# Mutations at the Interface Between a Minibinder and Tuliposide A-Converting Enzyme 2

The target is tuliposide A-converting enzyme 2, chloroplastic-like, from Poaceae.

Target sequence: MASNTAPAPAADDELLHEFGPLLRVYRSGRLERPLVLPPVAPGLDPSTGVQSKDVDLGAYSARLYLPPTAATTTAKLPVIVYVHGGGFVAESAKSPNYHRFLNDLASACPALGVSLDYRLAPEHPLPAAYDDCLDALRWVLSAADPWVAAH

Starting binder: SVEELIDRIFEVLEAFFEELFENYGETFELELVRVSDDDDDGDTSEYAFIPQTDDGELSYINVLPDTVGDRLLIALFPSDMPDDVFEEVVNLN

Predicted starting complex, target first:
Amino acid sequence: MASNTAPAPAADDELLHEFGPLLRVYRSGRLERPLVLPPVAPGLDPSTGVQSKDVDLGAYSARLYLPPTAATTTAKLPVIVYVHGGGFVAESAKSPNYHRFLNDLASACPALGVSLDYRLAPEHPLPAAYDDCLDALRWVLSAADPWVAAH
Amino acid sequence: SVEELIDRIFEVLEAFFEELFENYGETFELELVRVSDDDDDGDTSEYAFIPQTDDGELSYINVLPDTVGDRLLIALFPSDMPDDVFEEVVNLN
């Protein structure tokens, strides 16, 4: 008897490939990412005072993090662009662990944080993730976003 | 200074990885390393944050500081990102 509450829709579906703990690929084409956690919304982080927002960049998105010191300084903040790991097949900028990390990072430096939610393989084969990262760096440096322009 | 900022990034990374690996029961050491002193483009220093276990290095994070105009940019990239993407970052000026 199964002791967990997870459904077992893959009872007859053959596991074809395993990419460490990150991704499972089944014969049906179904994908599993066993380490995925529910996403966390952007907003005000009460422990650090950092404000975050999502920016839709078409093919991908980014979460920007503005430290509270931005309101009290006229000097440009450093910008930290974070490209999360996961072999380009897993993880997300919106996961609780990366969201906590970017809040802490933006606060501690202080810096304007940019966490990339780039496209993942195999749904979007490489070089999609590489293209997203390069596009994001160009976008940041263009100062098109009001937080980057102002701070 | 850039070096002070890199030190602060390292501290946050260390705390992040410590919590991430807490449940794996592994011992590890965390190391900030200057990876390159390539003088071809002037005094450009590259750094890496390398978590090491008894079985060897885990995937690491490259830390690339760059100054574009009056703005300091720090790019944090996983070790499996190709060098040519990395070089494109340096040349975005």

Structures and changes in binding alike come from a computational model that scores predicted interfaces; none of them is a measurement.

**1.** Trial 1 makes F16Y + E19M + R71N + F77M. On the binder's helix 1, Phe16 packs on target Asn97, Tyr98 and Phe101, and Glu19 forms a salt bridge with target Arg100. On strand 4, Arg71 lies along target Lys76 and Val79 and hydrogen-bonds to the backbone of Leu77, Val148 and His151, while Phe77 packs on Val83. The binding of this variant is predicted to be far weaker than that of the starting design, which remains the working design. Met19 has no steady contact, and Asn71 loses Val79 and Val148. Asparagine is shorter than arginine and uncharged, which probably hurts, though four mutations share the result.

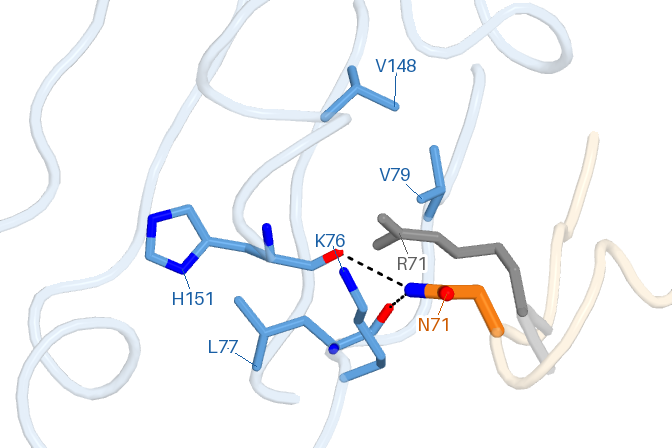
Close-up of R71N, with the old side chain in gray, the new one in orange and target residues Lys76, Leu77, Val79, Val148 and His151 in blue. Here and below, any dashes link polar atoms that lie close in one sampled model; some don't hold up in repeat predictions, and the text doesn't count them.

**2.** Trial 2 makes L5K + I9L + F16D + P78V. Binder Leu5 packs on target Pro78 and Cys109, Ile9 on Ile80 and Leu105, Phe16 on the patch around Phe101, and Pro78 of strand 4 on Val83 and Gly85. Should the binder carry these four mutations, its affinity is predicted to fall, so none is kept. The pose shifts. Lys5 only grazes its old partners, Leu9 moves to Cys109, Val78 reaches Tyr82 and Gly85, and Asp16 sits near target Asp104. Two like charges so close probably repel each other.

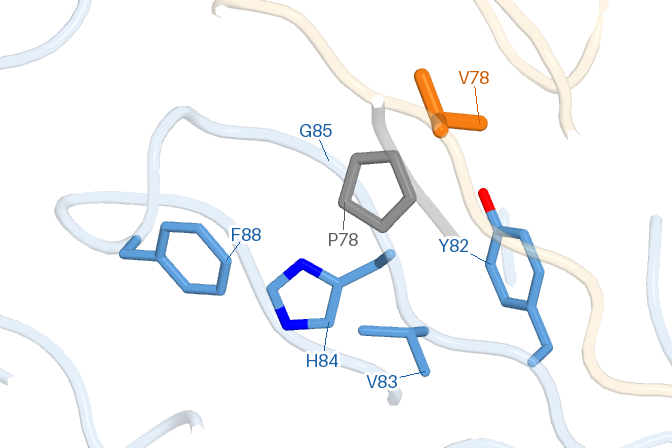
Close-up of P78V beside target residues Tyr82, Val83, His84, Gly85 and Phe88.

**3.** Trial 3 makes R8S + P65V + I74V. Arg8 on helix 1 packs on target Cys109 and hydrogen-bonds to its backbone. Pro65 on strand 3 has no steady contact, and Ile74 on strand 4 shares backbone hydrogen bonds with Val79 and Val81. Set against the working design, the triple variant is predicted to bind better, and all three mutations are carried forward. Ser8 keeps Cys109 without the hydrogen bond, Val65 still touches nothing, and Val74 keeps its backbone bonds while also packing on Ile80. That added nonpolar contact may help, but the trial doesn't isolate it.

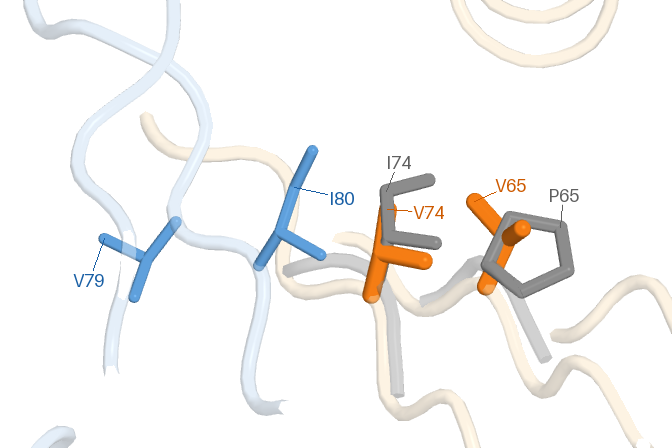
Close-up of I74V and P65V with target residues Val79 and Ile80.

**4.** Trial 4 makes D70G + E88K + V89L. Asp70, in a loop, lies at the edge of contact with target Lys76. On helix 2, Glu88 packs on Leu134 and forms a salt bridge with Arg138, and Val89 packs on Leu134 and Leu137. The variant's binding is predicted to be about on par with that of the working design, which stays unchanged. Gly70 touches nothing, Lys88 keeps only Leu134, and Leu89 keeps both leucines. Lysine can't pair with a like-charged arginine, so that salt bridge is apparently not essential.

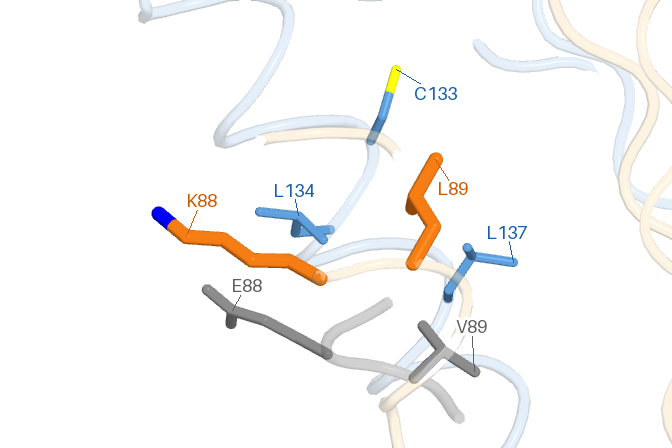
Close-up of V89L and E88K near target residues Cys133, Leu134 and Leu137, with the old binder laid onto the new pose.

**5.** Trial 5 makes L13A + R71K + L72A + V85A. Leu13 packs on target Phe101, and Arg71 has the contacts described in trial 1. Leu72 packs on Pro78 and pairs through its backbone with Val79, and Val85 on helix 2 packs on Tyr130. Should the binder carry all four, its predicted affinity holds roughly steady, and the working design stands. Ala13 still meets Phe101, Ala72 keeps only the backbone pairing, and Ala85 turns to Leu134. Lys71 still hydrogen-bonds to the backbone of Val148 and His151, presumably because it too is long and positively charged.

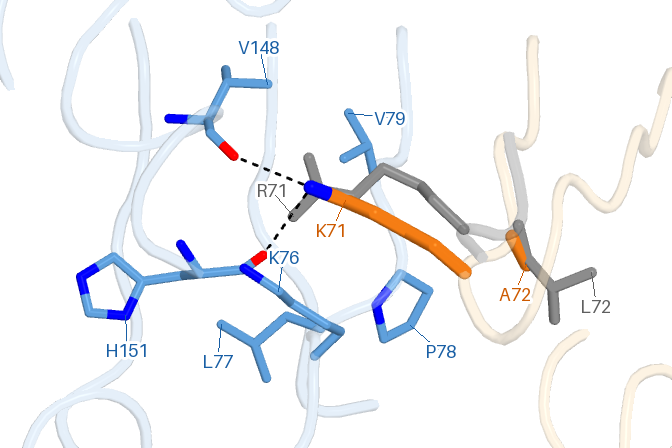
Close-up of R71K and L72A with target residues Lys76, Leu77, Pro78, Val79, Val148 and His151.

**6.** Trial 6 makes R71E + L72I + E88L, again replacing Arg71 and its hydrogen bonds, Leu72 beside target Pro78, and Glu88 with its salt bridge to Arg138. Compared with the working design, this variant is predicted to be far worse, and it is set aside. Ile72 keeps the contacts of Leu72, Leu88 finds no steady partner, and Glu71 merely brushes Lys76. The likely reason is the reversed charge at position 71, which comes with the loss of every hydrogen bond there.

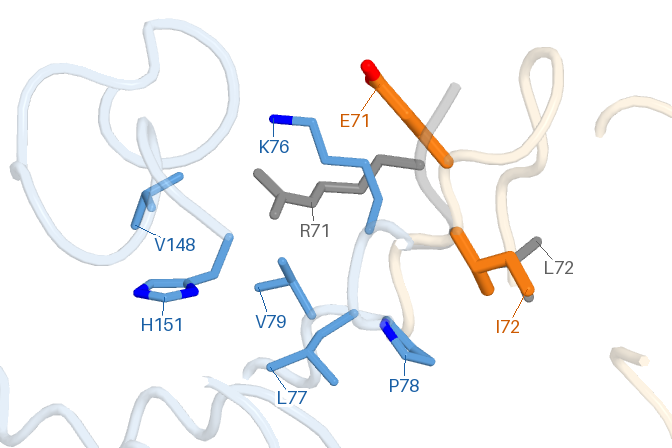
Close-up of R71E and L72I with target residues Lys76, Leu77, Pro78, Val79, Val148 and His151.

**7.** Trial 7 makes D80E + V85N + F86M. Asp80, in a loop, packs on target Phe88; on helix 2, Val85 packs on Tyr130 and Phe86 on Leu137. The binding of this variant is predicted to be about equal to that of the working design, which is retained. The pose shifts: Glu80 hydrogen-bonds to the backbone of Gly87, Met86 packs on target Phe19, and Asn85 hardly meets that residue. Binder Met81 loses Phe88 and Cys133, while Val90 gains Ala121 and Leu126. Gains and losses may simply offset each other.

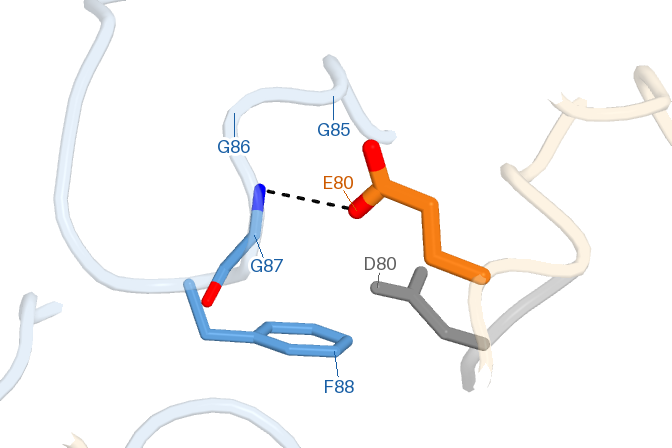
Close-up of D80E with target residues Gly85, Gly86, Gly87 and Phe88.

**8.** Trial 8 makes D70F + L72A + A75M. Asp70 sits at the margin near target Lys76, Leu72 packs on Pro78 and pairs with Val79, and Ala75 on strand 4 lightly touches Val81. Should the binder carry these mutations, its affinity is predicted to fall steeply, and the working design is unchanged. The model can't place this complex reliably, so contacts offer no explanation. L72A also appears in trial 5 without a clear loss, which points suspicion toward the larger side chains at 70 and 75, though nothing separates them.

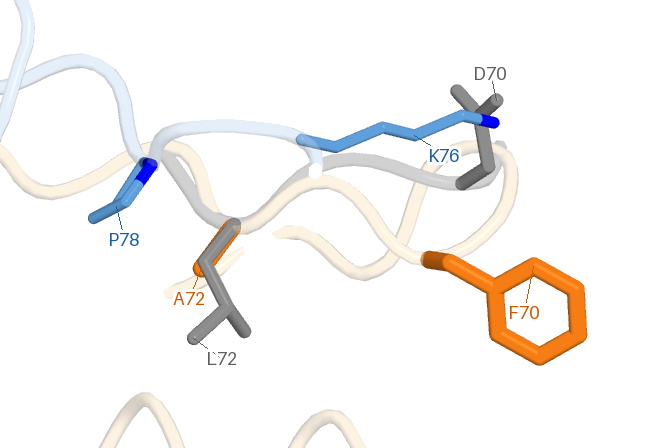
Close-up of L72A and D70F with target residues Lys76 and Pro78.

**9.** Trial 9 makes S8L + L76Y + P82L + E88L. Ser8 packs on target Cys109. Leu76 on strand 4 packs on Ile80 and Tyr82 and pairs through its backbone with Val81 and Val83. Pro82 packs on Tyr130, and Glu88 contacts Leu134 and Arg138. Against the working design, the variant is predicted to be worse, and it is not adopted. Leu8 keeps Cys109, Leu88 spreads over Leu134, Leu137 and Arg138, and Leu82 loses its contact. Tyr76 keeps the backbone pairing but loses Ile80, perhaps because tyrosine is bulkier and more polar than leucine.

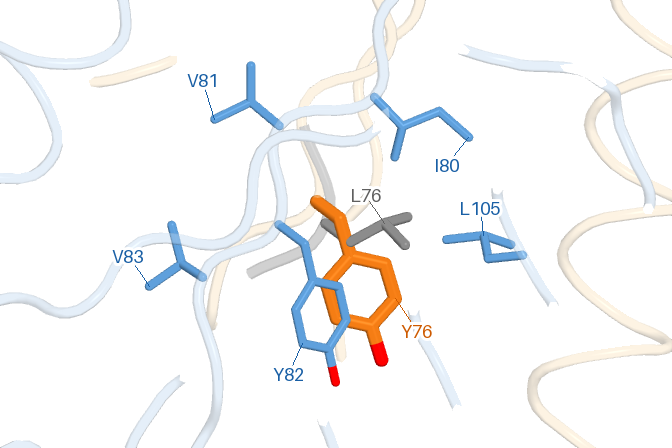
Close-up of L76Y with target residues Ile80, Val81, Tyr82, Val83 and Leu105.

**10.** Trial 10 makes S8A + R71V + F77W + M81F. Ser8 packs on target Cys109, Arg71 holds its hydrogen bonds, Phe77 packs on Val83, and Met81 packs on Phe88, Tyr130 and Cys133. The variant's binding is predicted to be far weaker than that of the working design, which stays in place. Ala8 and Trp77 keep their partners, and Phe81 even adds Val83. Val71, however, touches only Val79; its side chain is short and uncharged and can't form hydrogen bonds, a probable cause of the loss.

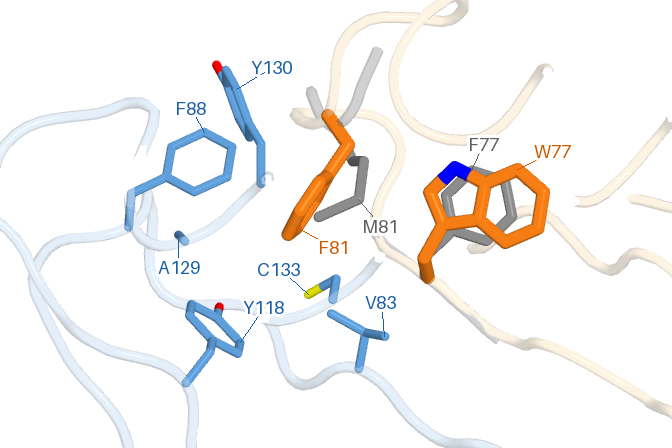
Close-up of M81F and F77W with target residues Val83, Phe88, Tyr118, Ala129, Tyr130 and Cys133.

**11.** Trial 11 makes I9Y + E88D + L92Y. Ile9 on helix 1 packs on target Ile80 and Leu105, Glu88 contacts Leu134 and Arg138, and Leu92, near the binder's C-terminus, packs on Arg138. Should the binder carry all three, its affinity is predicted to drop sharply, and none is kept. Asp88 retains the salt bridge but not Leu134, Tyr92 has no steady contact, and Tyr9 barely reaches Cys109. Tyrosine is probably too large and too polar for the nonpolar site that Ile9 fills.

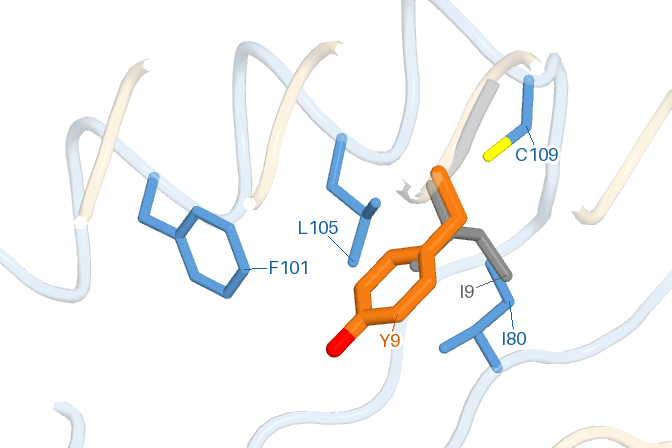
Close-up of I9Y with target residues Ile80, Phe101, Leu105 and Cys109.

**12.** Trial 12 makes F16V + L72R + F77L + V89L. Phe16 packs on target Asn97, Tyr98 and Phe101, Leu72 on Pro78, Phe77 on Val83, and Val89 on Leu134 and Leu137. Measured against the working design, the variant is predicted to be better, and all four mutations are carried forward. Val16 scarcely touches Phe101, while Arg72, Leu77 and Leu89 keep their predecessors' contacts. Elsewhere, Glu19 pairs with Arg100 and Leu92 gains Leu137. The contacts don't show which mutation matters, although V89L also occurs in trial 4, where there is no clear gain.

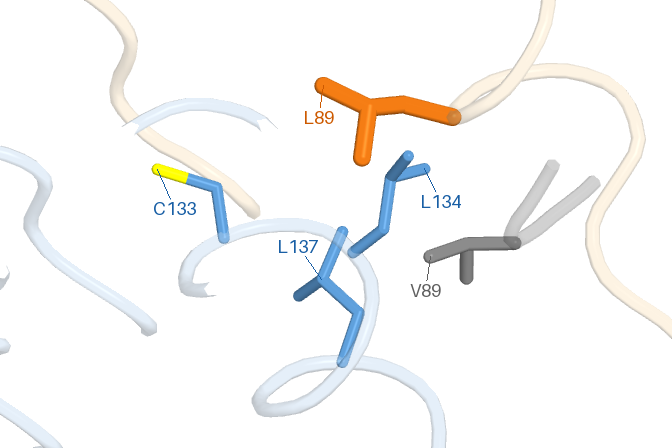
Close-up of V89L with target residues Cys133, Leu134 and Leu137, the old binder laid onto the new pose.

**13.** Trial 13 makes D70N + R71D + P82V + L92D. Asp70 lies near target Lys76, Arg71 keeps its hydrogen bonds, Pro82 packs on Tyr130, and Leu92 now packs on Leu137 and Arg138. The binding of this variant is predicted to be far weaker than that of the working design, which is kept. No reliable placement emerges, so the new contacts are unknown. Aspartate at 71 does reverse the charge, as glutamate does in trial 6, and that is a plausible contributor.

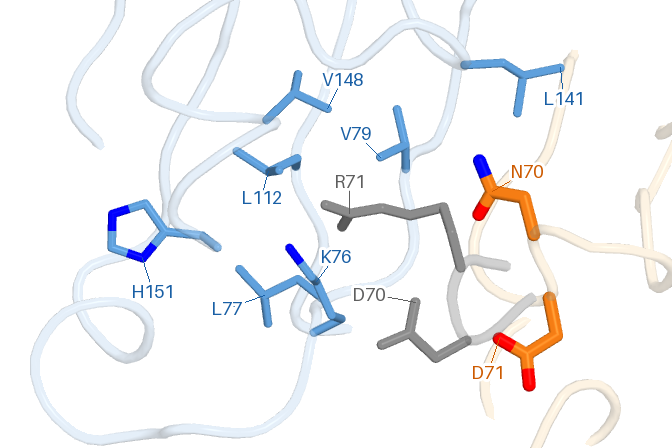
Close-up of R71D and D70N, laid onto the earlier design's pose, with target residues Lys76, Leu77, Val79, Leu112, Leu141, Val148 and His151.

**14.** Trial 14 makes L5G + L13I + D70N + L92N. Leu5 packs on target Pro78 and Cys109, Leu13 on Phe101, and Leu92 on Leu137 and Arg138; Asp70 is marginal. Should the binder carry these mutations, its affinity is predicted to fall a long way, and the working design stands. Gly5, Ile13 and Asn70 have no steady contact, and Asn92 is barely in reach of Leu134 and Arg138. Neighboring Ser8, Ile9 and Val12 lose contacts too. Glycine has no side chain to fill the space left by Leu5, a likely part of the loss.

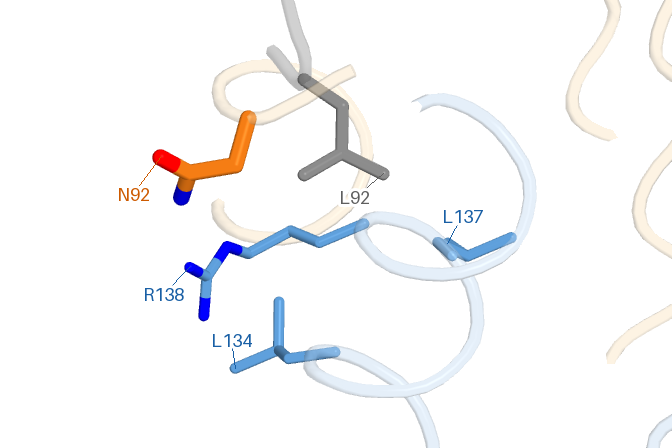
Close-up of L92N with target residues Leu134, Leu137 and Arg138.

**15.** Trial 15 makes R71F + R72P + L73I + L89E. Arg71 holds its hydrogen bonds, Arg72 packs on target Pro78, Leu73 on Val79, Leu137 and Leu141, and Leu89 on Leu134 and Leu137. Relative to the working design, the variant is predicted to be far worse, and it is dropped. Pro72 keeps its contacts, Ile73 keeps only Leu141, and Glu89 gains a salt bridge with Arg138. Phe71 packs on Val79, Val140 and Val148, but its side chain can't hydrogen-bond, and the added nonpolar contact apparently doesn't make up for that.

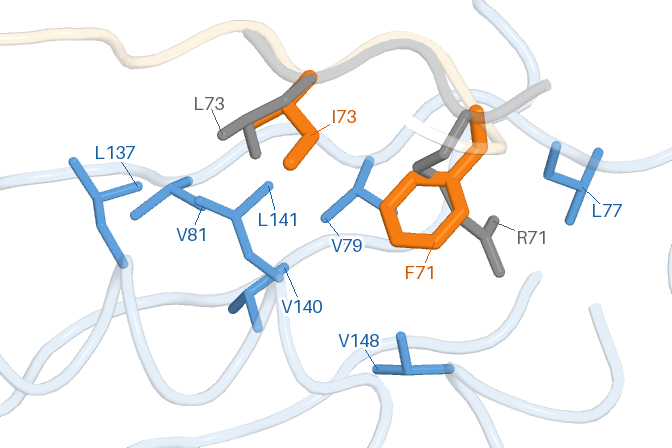
Close-up of R71F and L73I with target residues Leu77, Val79, Val81, Leu137, Val140, Leu141 and Val148.

**16.** Trial 16 makes V16F + L76I + M81F. Val16 hardly touches target Phe101, Leu76 packs on Ile80 and Tyr82, and Met81 packs on Phe88. The variant's binding is predicted to be about on par with that of the working design, so nothing is carried forward. Phe16 regains Asn97, Tyr98 and Phe101, and Phe81 adds Val83, Tyr130 and Cys133, but Glu19 loses Arg100. Ile76 keeps every contact of Leu76, as expected of a nonpolar side chain of the same size.

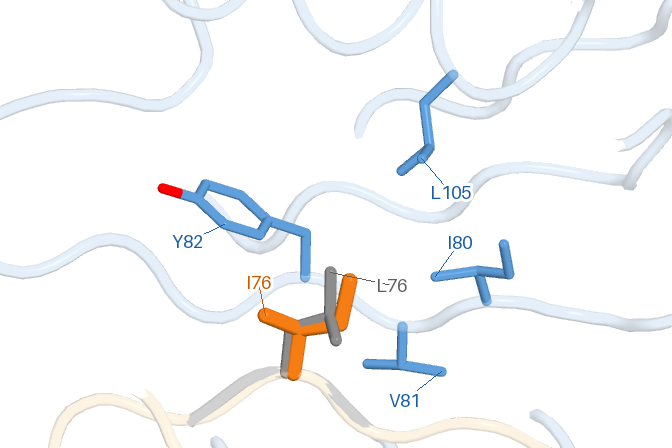
Close-up of L76I with target residues Ile80, Val81, Tyr82 and Leu105.

The best design overall is therefore the one from trial 12. It carries R8S, F16V, P65V, L72R, I74V, F77L and V89L, and is predicted to bind better than the starting design.

Final binder: SVEELIDSIFEVLEAVFEELFENYGETFELELVRVSDDDDDGDTSEYAFIPQTDDGELSYINVLVDTVGDRRLVALLPSDMPDDVFEELVNLN

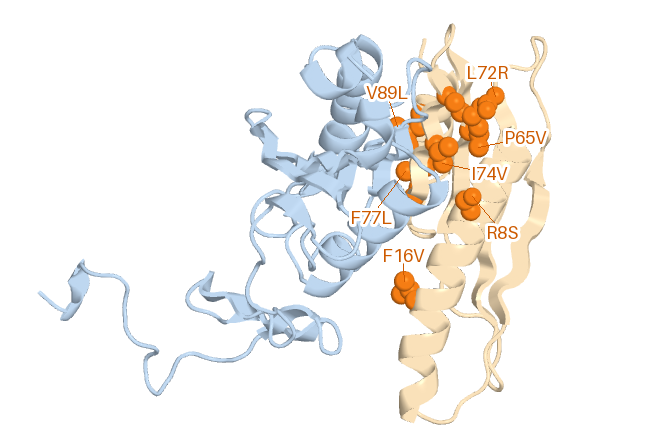
The whole final complex, with the target in pale blue, the binder in pale orange and the side chains that differ from the start as orange spheres.

## What this target wants from a binder

The predictions most consistently favor a long, positively charged side chain at binder position 71, beside target Leu77, Val148 and His151. Asparagine, glutamate, valine, aspartate and phenylalanine there all fall in variants predicted to be far worse, while lysine falls in one that holds level. Each came with other mutations, so the pattern is strong but not proof.

Around it, the predictions favor nonpolar side chains. Leu5 and Ile9 suit the surface formed by Pro78, Ile80, Leu105 and Cys109; lysine or glycine at 5 and tyrosine at 9 appear only in losing variants. Leucine or isoleucine serves at 76, and leucine at 77 against Val83. On the far side, leucine at 89 and 92 covers Leu134, Leu137 and Arg138, whereas every polar replacement at 92 accompanies a large predicted loss.

Other positions look more forgiving. Valine and phenylalanine both serve at 16, but aspartate, close to target Asp104, is best avoided. Position 72 accepts arginine and, in one of two trials, alanine. The salt bridges to Arg100 and Arg138 can each disappear without a clear predicted penalty, so they look helpful at most.